User: What surface of the target does this nanobody cover?

Expert: The target is a cupin type-2 domain-containing protein. The binder covers a loop near its N-terminus, neighbouring strands and a stretch near its C-terminus. All structures and binding effects here come from computation, not experiment.

User: The target sequence is MDIIKNGAKPTAEGPADYFTGSVAINAPFQASEPARVGGATVSFQPAARTAWHTHPLGQTLIVTEGEGLVQEWGKEAQVISKGDIIWIRPGVKHWHGASSTCAMTHIAIAESLEGKAVDWLEHVSDEQYPQ

The starting nanobody is QVQLQESGGGLVQAGGSLRLSCAASGSTSSIIIYGWYRQAPGKLRELVAAINRRGITVYADSVKGRFTISRDNAKNTVYLQMNSLKAEDTAVYYCNAFTLTRSGFQDYWGQGTQVTVSS

The two are predicted to dock like this:
Amino acid sequence: MDIIKNGAKPTAEGPADYFTGSVAINAPFQASEPARVGGATVSFQPAARTAWHTHPLGQTLIVTEGEGLVQEWGKEAQVISKGDIIWIRPGVKHWHGASSTCAMTHIAIAESLEGKAVDWLEHVSDEQYPQ
Amino acid sequence: QVQLQESGGGLVQAGGSLRLSCAASGSTSSIIIYGWYRQAPGKLRELVAAINRRGITVYADSVKGRFTISRDNAKNTVYLQMNSLKAEDTAVYYCNAFTLTRSGFQDYWGQGTQVTVSS
Repeated sequence: MDIIKNGAKPTAEGPADYFTGSVAINAPFQASEPARVGGATVSFQPAARTAWHTHPLGQTLIVTEGEGLVQEWGKEAQVISKGDIIWIRPGVKHWHGASSTCAMTHIAIAESLEGKAVDWLEHVSDEQYPQ
Repeated sequence: QVQLQESGGGLVQAGGSLRLSCAASGSTSSIIIYGWYRQAPGKLRELVAAINRRGITVYADSVKGRFTISRDNAKNTVYLQMNSLKAEDTAVYYCNAFTLTRSGFQDYWGQGTQVTVSS
């Protein structure tokens, strides 16, 4: 049994290759084989967000604080808030992040398929980002 | 795609000092957190110290004031300076790197280095 205590790991900055704006990554974890689940707690400052991306085995988001957005490619963005659980099906191109006015924190959980949990695509431009 | 190699372990008398090194190779630009962990026989592996890319550190309470984690970005190396060593510090010490890549989060571990503190 492994316990990651709150505050036991330092906050990591979300790399600019995969995020726009100020993003903090906390409590990252990766299961040992034969399990393939991993995740982290991710905090977004207002207007901060992921790049467009897909997950080969899907992604679960659990919003723990604030107000955010999630959007599938070609569909309208949806508001998400504390307590919401979001399931993104395998292969669905999407992004998520904070709203323009409110920070957001979520837990992200995904499984790896053949060593890959995510396929990062292009950044979400300011024109694509809803106000 | 990250390899970690620890060095600097050994036998030391109580009150003495050791400096552990962990050389990282491979996709080192993807590393977001380095950590030092230790495991004594019959105990759970515990975090000793960690450092992020901005140099922010955390320490276990049992080592605060005695141990210092640091990094040399040019050499892709993280260090653990261990001062005022106690018998209770006897353990295998492991280097850890947590990465975020195009494939997601991944953990990498070194094979460990033995530290033995004698009376």

Numbering runs sequentially along each chain, and all changes are in the binder. What does Ile32Thr/Asn52Asp/Phe98Tyr/Phe105Trp do?

Expert: On the target, Ile32 touches Ala12, Asn52 meets Pro10 and Thr11, Phe98 covers Pro28 and Phe29, and Phe105 lies against Ile25, Pro28, Gly39 and Ala40. Predicted binding is far weaker, with no reliable placement. Added polarity and bulk may suit this largely nonpolar surface poorly.

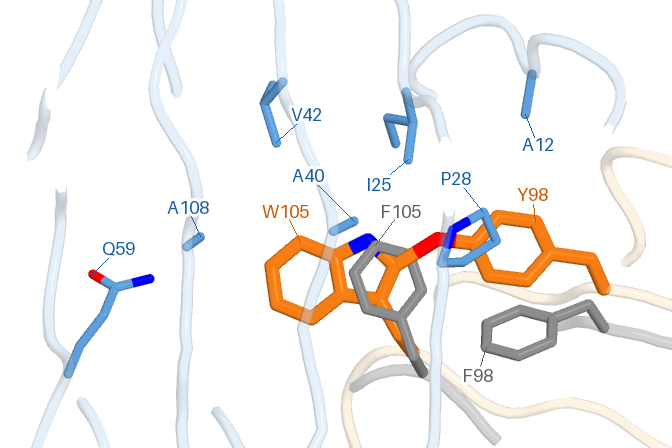
Phe105Trp and Phe98Tyr near the target's Ile25, Pro28 and Ala40, with old side chains gray, new ones orange and target residues blue. Each close-up shows one of several predicted models, with close polar atoms joined by dashes; a bond that most other predictions lack is treated as absent in the text.

User: And Phe98Leu alone?

Expert: The ring rests on the target's Pro28 and Phe29. The variant is predicted to bind worse. Leucine keeps only Pro28, and binder Phe105 loses the target's Gly39, so the smaller side chain may fill this interface less well.

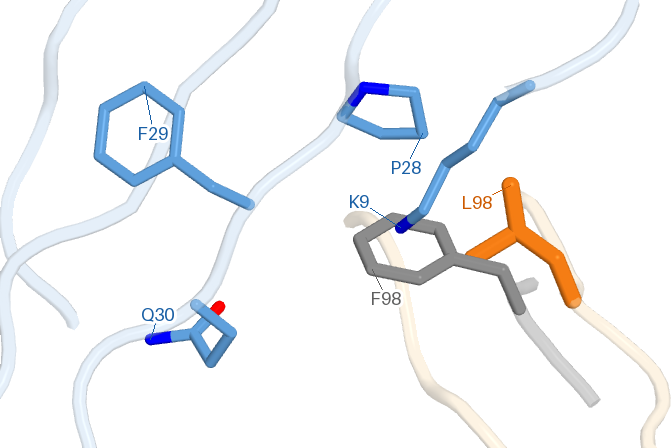
Phe98Leu beside the target's Pro28 and Phe29.

User: What about Leu100Ile?

Expert: Leu100, in CDR3, sits against the target's Pro15 and Tyr18. The change is predicted to be harmless, without being a gain. The similarly hydrophobic isoleucine keeps both partners, though other binder residues lose the target's Phe29 and Gly39. The starting sequence remains the working design.

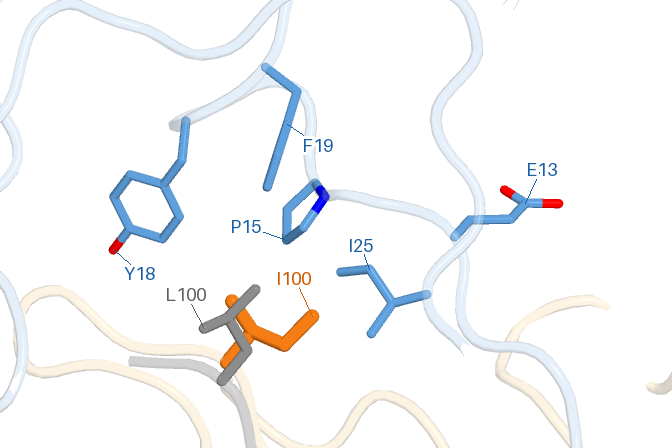
Leu100Ile beside the target's Pro15 and Tyr18.

User: How does Ile33Leu/Asn52Leu/Phe98Asn fare?

Expert: Ile33 touches the target's Pro10, Ala12 and Pro28, Asn52 hydrogen-bonds to its Thr11 backbone, and Phe98 shares Pro28. Predicted binding is much weaker, and the complex is uncertain. Leucine cannot form that side-chain hydrogen bond, and asparagine offers little nonpolar surface; either could matter.

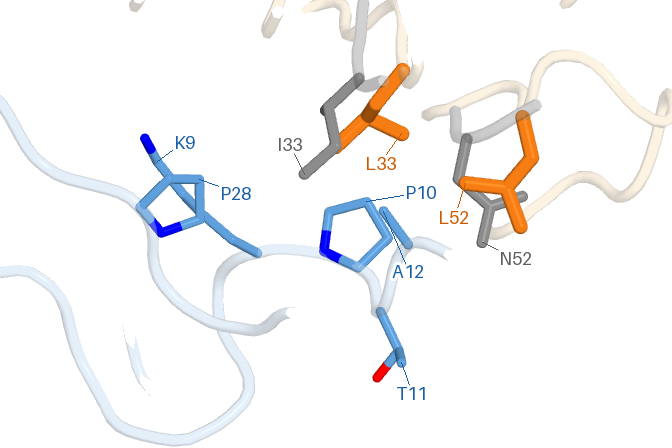
Asn52Leu and Ile33Leu near the target's Pro10, Thr11 and Ala12.

User: And Ile32Thr/Asn52Ser/Ile56Phe/Phe98Leu?

Expert: Ile32, Asn52 and Phe98 meet the target's Ala12, Pro10 and Pro28 respectively, while Ile56 grazes Pro10. This variant is predicted to bind far worse and has no dependable pose. Shrinking several contact residues together may loosen the fit.

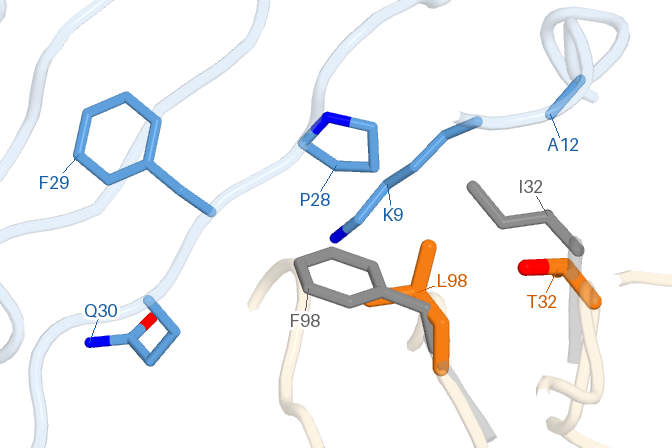
Phe98Leu and Ile32Thr near the target's Ala12, Pro28 and Phe29.

User: What happens with Arg54Tyr/Phe105Val?

Expert: Arg54 in CDR2 forms a salt bridge with the target's Glu13, and Phe105 spans the patch from Ile25 to Ala40. The pair is predicted to be very harmful, leaving the binder's position unresolved. Tyrosine lacks the charge and valine the reach, but their effects cannot be separated.

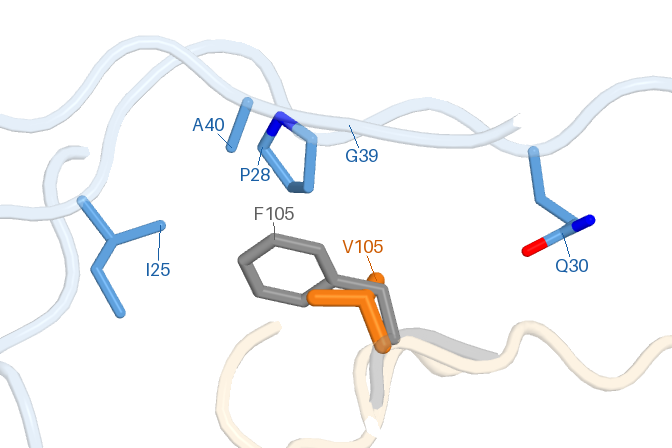
Phe105Val near the target's Ile25, Pro28 and Ala40.

User: And Ile56Val/Phe98Leu/Gln106Leu?

Expert: Ile56 and Gln106 only brush the target's Pro10 and Gln30, while Phe98 covers Pro28 and Phe29. Predicted binding is weaker. Val56 still brushes Pro10, Leu106 finds no lasting partner, and Leu98 keeps only Pro28. The result resembles Phe98Leu alone, which may account for it.

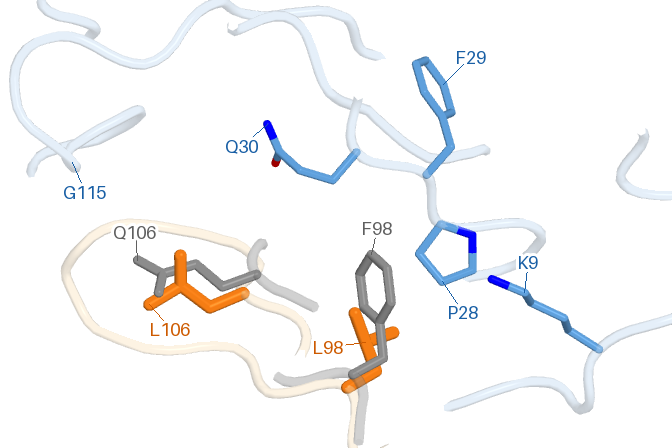
Phe98Leu and Gln106Leu near the target's Pro28, Phe29 and Gln30.

User: What about Ile32Arg/Ile51Val/Thr101Asp/Phe105Met?

Expert: Ile32 touches the target's Ala12, Ile51 skims Pro10, Thr101 bonds through its backbone to Trp120, and Phe105 covers the Ile25 patch. Predicted binding is stronger, and this becomes the working design. Arg32 now reaches Pro15, Val51 and Asp101 keep the earlier contacts, and Met105 retains Gly39 and Ala40. The contacts do not explain the gain.

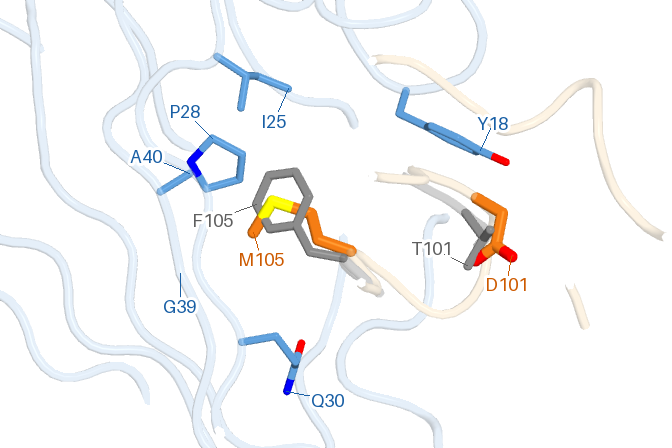
Phe105Met and Thr101Asp near the target's Tyr18, Gly39 and Ala40.

User: From there, what does Ala50Val/Arg54Pro/Phe98Lys/Gly104Asn do?

Expert: On the target, Ala50 meets Pro10, Arg54 pairs with Glu13, Phe98 touches Pro28 and Gly104 grazes Val118. The variant is predicted to bind much worse, with no trustworthy placement. Proline removes the bridging charge and constrains CDR2, while lysine brings charge to a nonpolar contact; both are plausible costs.

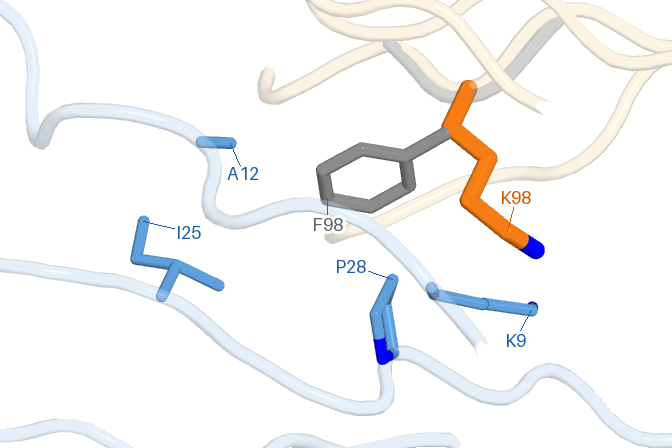
Phe98Lys, laid onto the working design's pose, near the target's Ile25 and Pro28.

User: And Ile56Leu/Phe98Tyr/Asp101Leu/Ser103Gly?

Expert: Ile56 skims the target's Pro10 and Phe98 touches Pro28. Asp101 and Ser103 make backbone hydrogen bonds to its Trp120 and Ala117, and Ser103 also meets Lys116. Predicted binding is far weaker, and the pose is uncertain. Glycine may make CDR3 too flexible, though it is not tested separately.

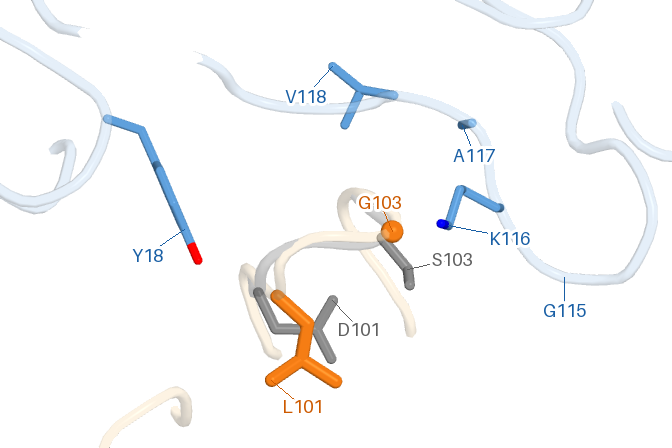
Ser103Gly and Asp101Leu near the target's Tyr18, Lys116 and Ala117.

User: What about Arg102Trp?

Expert: Arg102 lies against the target's Tyr18, bonds to it through its own backbone, and also bonds to the Trp120 backbone. The change is predicted to be harmful. Tryptophan keeps the Tyr18 bond and touches Lys116, but loses the other contacts. A rigid ring may fit here less well than a flexible, positive chain.

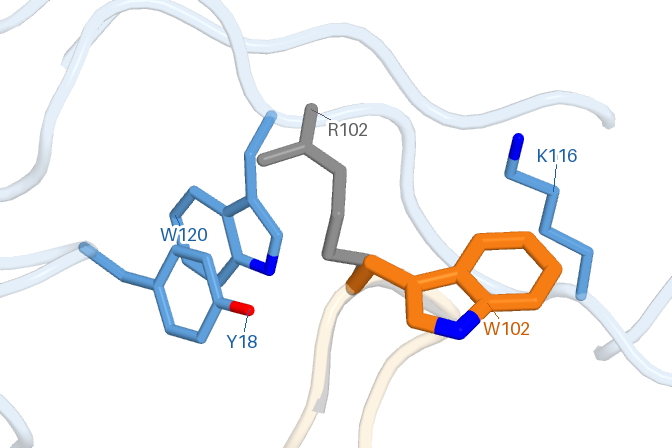
Arg102Trp among the target's Tyr18, Lys116 and Trp120.

User: And Ser103Arg?

Expert: Ser103 touches the target's Lys116 and pairs backbones with Ala117. Predicted binding is about the same, so the change is not kept. Arginine preserves both contacts and extends the pairing to Val118. Such main-chain bonding may explain why a much larger side chain is tolerated.

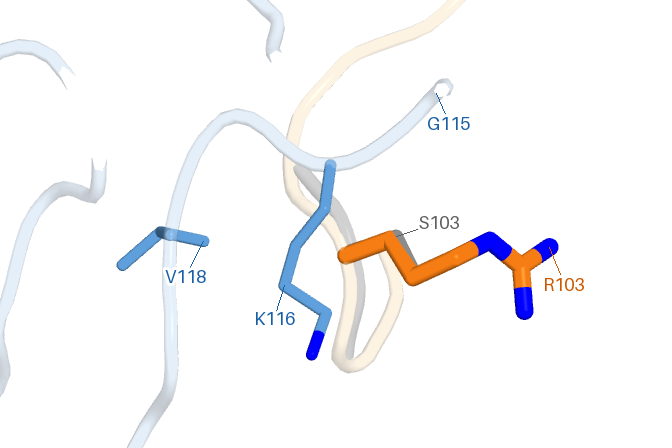
Ser103Arg beside the target's Lys116 and Val118.

User: How does Arg32Leu fare?

Expert: Arg32 in CDR1 rests on the target's Pro15. The variant is predicted to bind better and becomes the working design. Leucine touches both Ala12 and Pro15, while binder Phe98 gains the target's Ile25 and Leu100 gains its Phe19. A compact hydrophobic side chain probably suits these nonpolar neighbours better than a charged one.

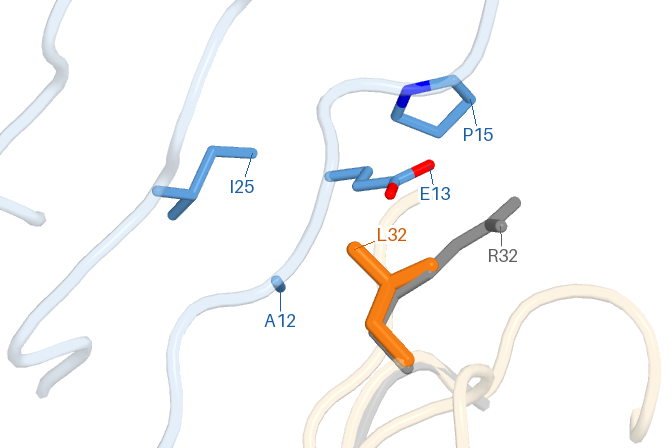
Arg32Leu beside the target's Ala12 and Pro15.

User: What about Phe98Leu/Arg102Lys/Asp107Glu?

Expert: Phe98 touches the target's Ile25 and Pro28, Arg102 engages Tyr18 and Trp120, and Asp107 meets Gln30. Together the changes are predicted to be helpful, and they are kept. Leu98 retains only Pro28 and Lys102 only its backbone bond to Tyr18, but Glu107 forms a salt bridge with the target's Lys9. Binder Tyr37 and Leu47 gain Lys9 and Pro10, while Asn52 loses its contacts. The new bridge may offset the losses, though no change is isolated.

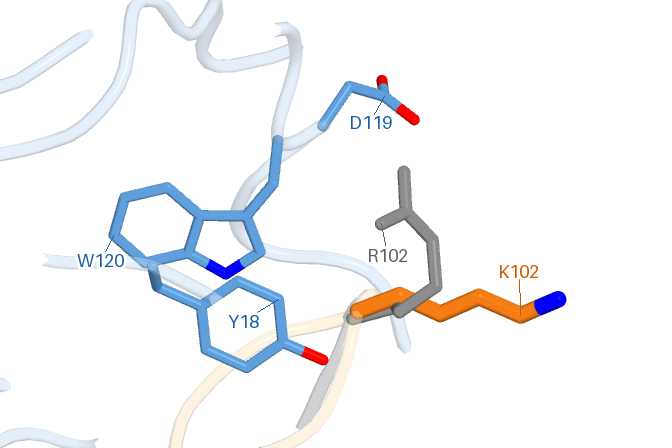
Arg102Lys near the target's Tyr18 and Trp120.

User: And Leu98Thr/Ser103Leu/Gly104Asp?

Expert: Leu98 touches the target's Pro28, Ser103 engages Lys116 and Ala117, and Gly104 grazes Val118. Predicted binding is much weaker, without a reliable pose. Less hydrophobic cover on Pro28, or a charge beside Val118, could be responsible.

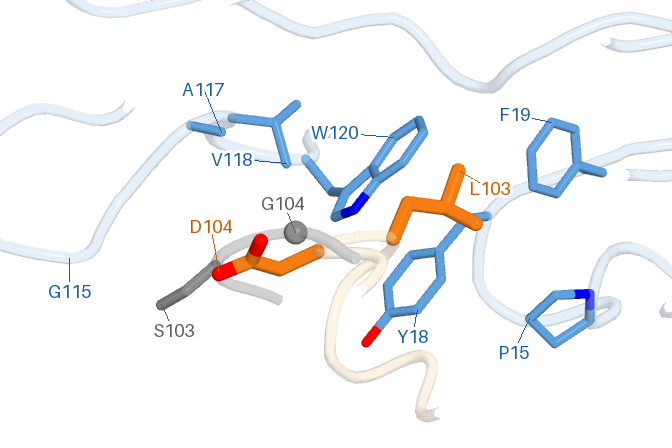
Ser103Leu and Gly104Asp, laid onto the working design's pose, near the target's Ala117 and Val118.

User: What does Leu98Met/Asp101Asn/Glu107Asp do?

Expert: Leu98 meets the target's Pro28, Asp101 bonds to Trp120, and Glu107 pairs with Lys9. This variant is predicted to bind worse. Met98 and Asn101 keep their contacts, but Asp107 has no steady partner, and binder Tyr37 and Leu47 lose Lys9 and Pro10. Aspartate may be too short for the salt bridge.

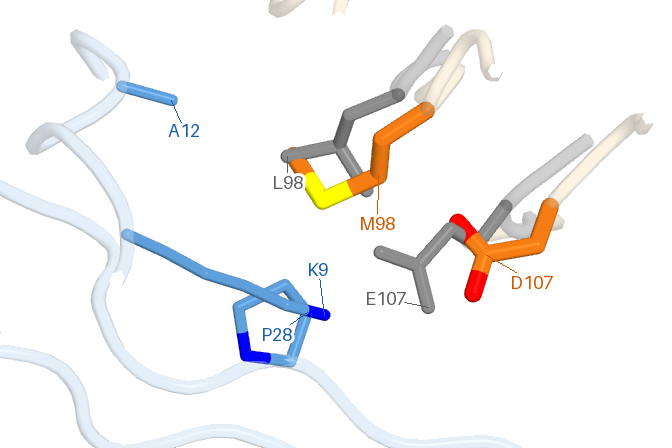
Leu98Met and Glu107Asp near the target's Lys9 and Pro28.

User: And Ser103Arg/Gly104Thr?

Expert: Ser103 contacts the target's Lys116 and Ala117, and Gly104 skims Val118. Predicted binding is stronger, and both changes are kept. Arg103 bonds to the backbones of Glu114, Ala117 and Val118, despite the like charge of nearby Lys116. Thr104 lightly touches Ser112, Gly115, Ala117 and Val118. Since Ser103Arg alone is neutral in an earlier design, threonine may help by steadying the loop, but the backgrounds differ.

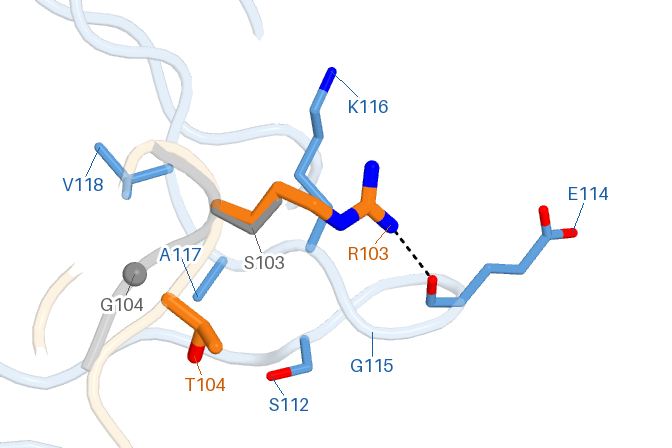
Ser103Arg and Gly104Thr beside the target's Glu114, Lys116, Ala117 and Val118.

User: Which design comes out best overall?

Expert: This last variant, which has a confidently modelled interface and is predicted to bind far better than the start. Its sequence is QVQLQESGGGLVQAGGSLRLSCAASGSTSSILIYGWYRQAPGKLRELVAAVNRRGITVYADSVKGRFTISRDNAKNTVYLQMNSLKAEDTAVYYCNALTLDKRTMQEYWGQGTQVTVSS

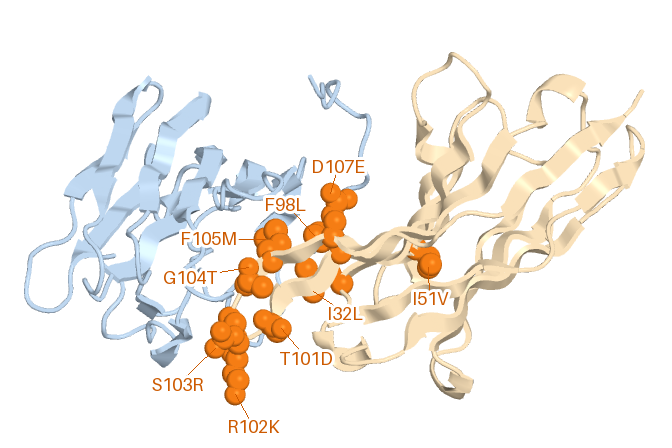
The final complex, with the target pale blue, the binder pale orange and side chains that differ from the start as orange spheres.

User: So what does this target want from a binder?

Expert: The predictions favor hydrophobic side chains over its prolines and their neighbours: binder Leu32 on Ala12 and Pro15, Ile33 and Ala50 on Pro10, Leu100 on Pro15, Tyr18 and Phe19, and Leu98 and Met105 around Pro28. Leu98 appears in an improvement only alongside other changes.

They also favor complementary charges, with binder Arg54 facing the target's Glu13 and a long acidic side chain at 107 facing Lys9. Binder positions 101 to 103 make backbone bonds to the target's Trp120, Tyr18, Ala117 and Val118, with Asp101, Lys102 and Arg103 followed by Thr104 in the best design.

They argue against tryptophan at binder position 102, and prefer leucine to arginine at 32. Polar residues at 98, loss of Arg54 and shortening of Glu107 also look unfavorable, although that evidence comes only from combined changes.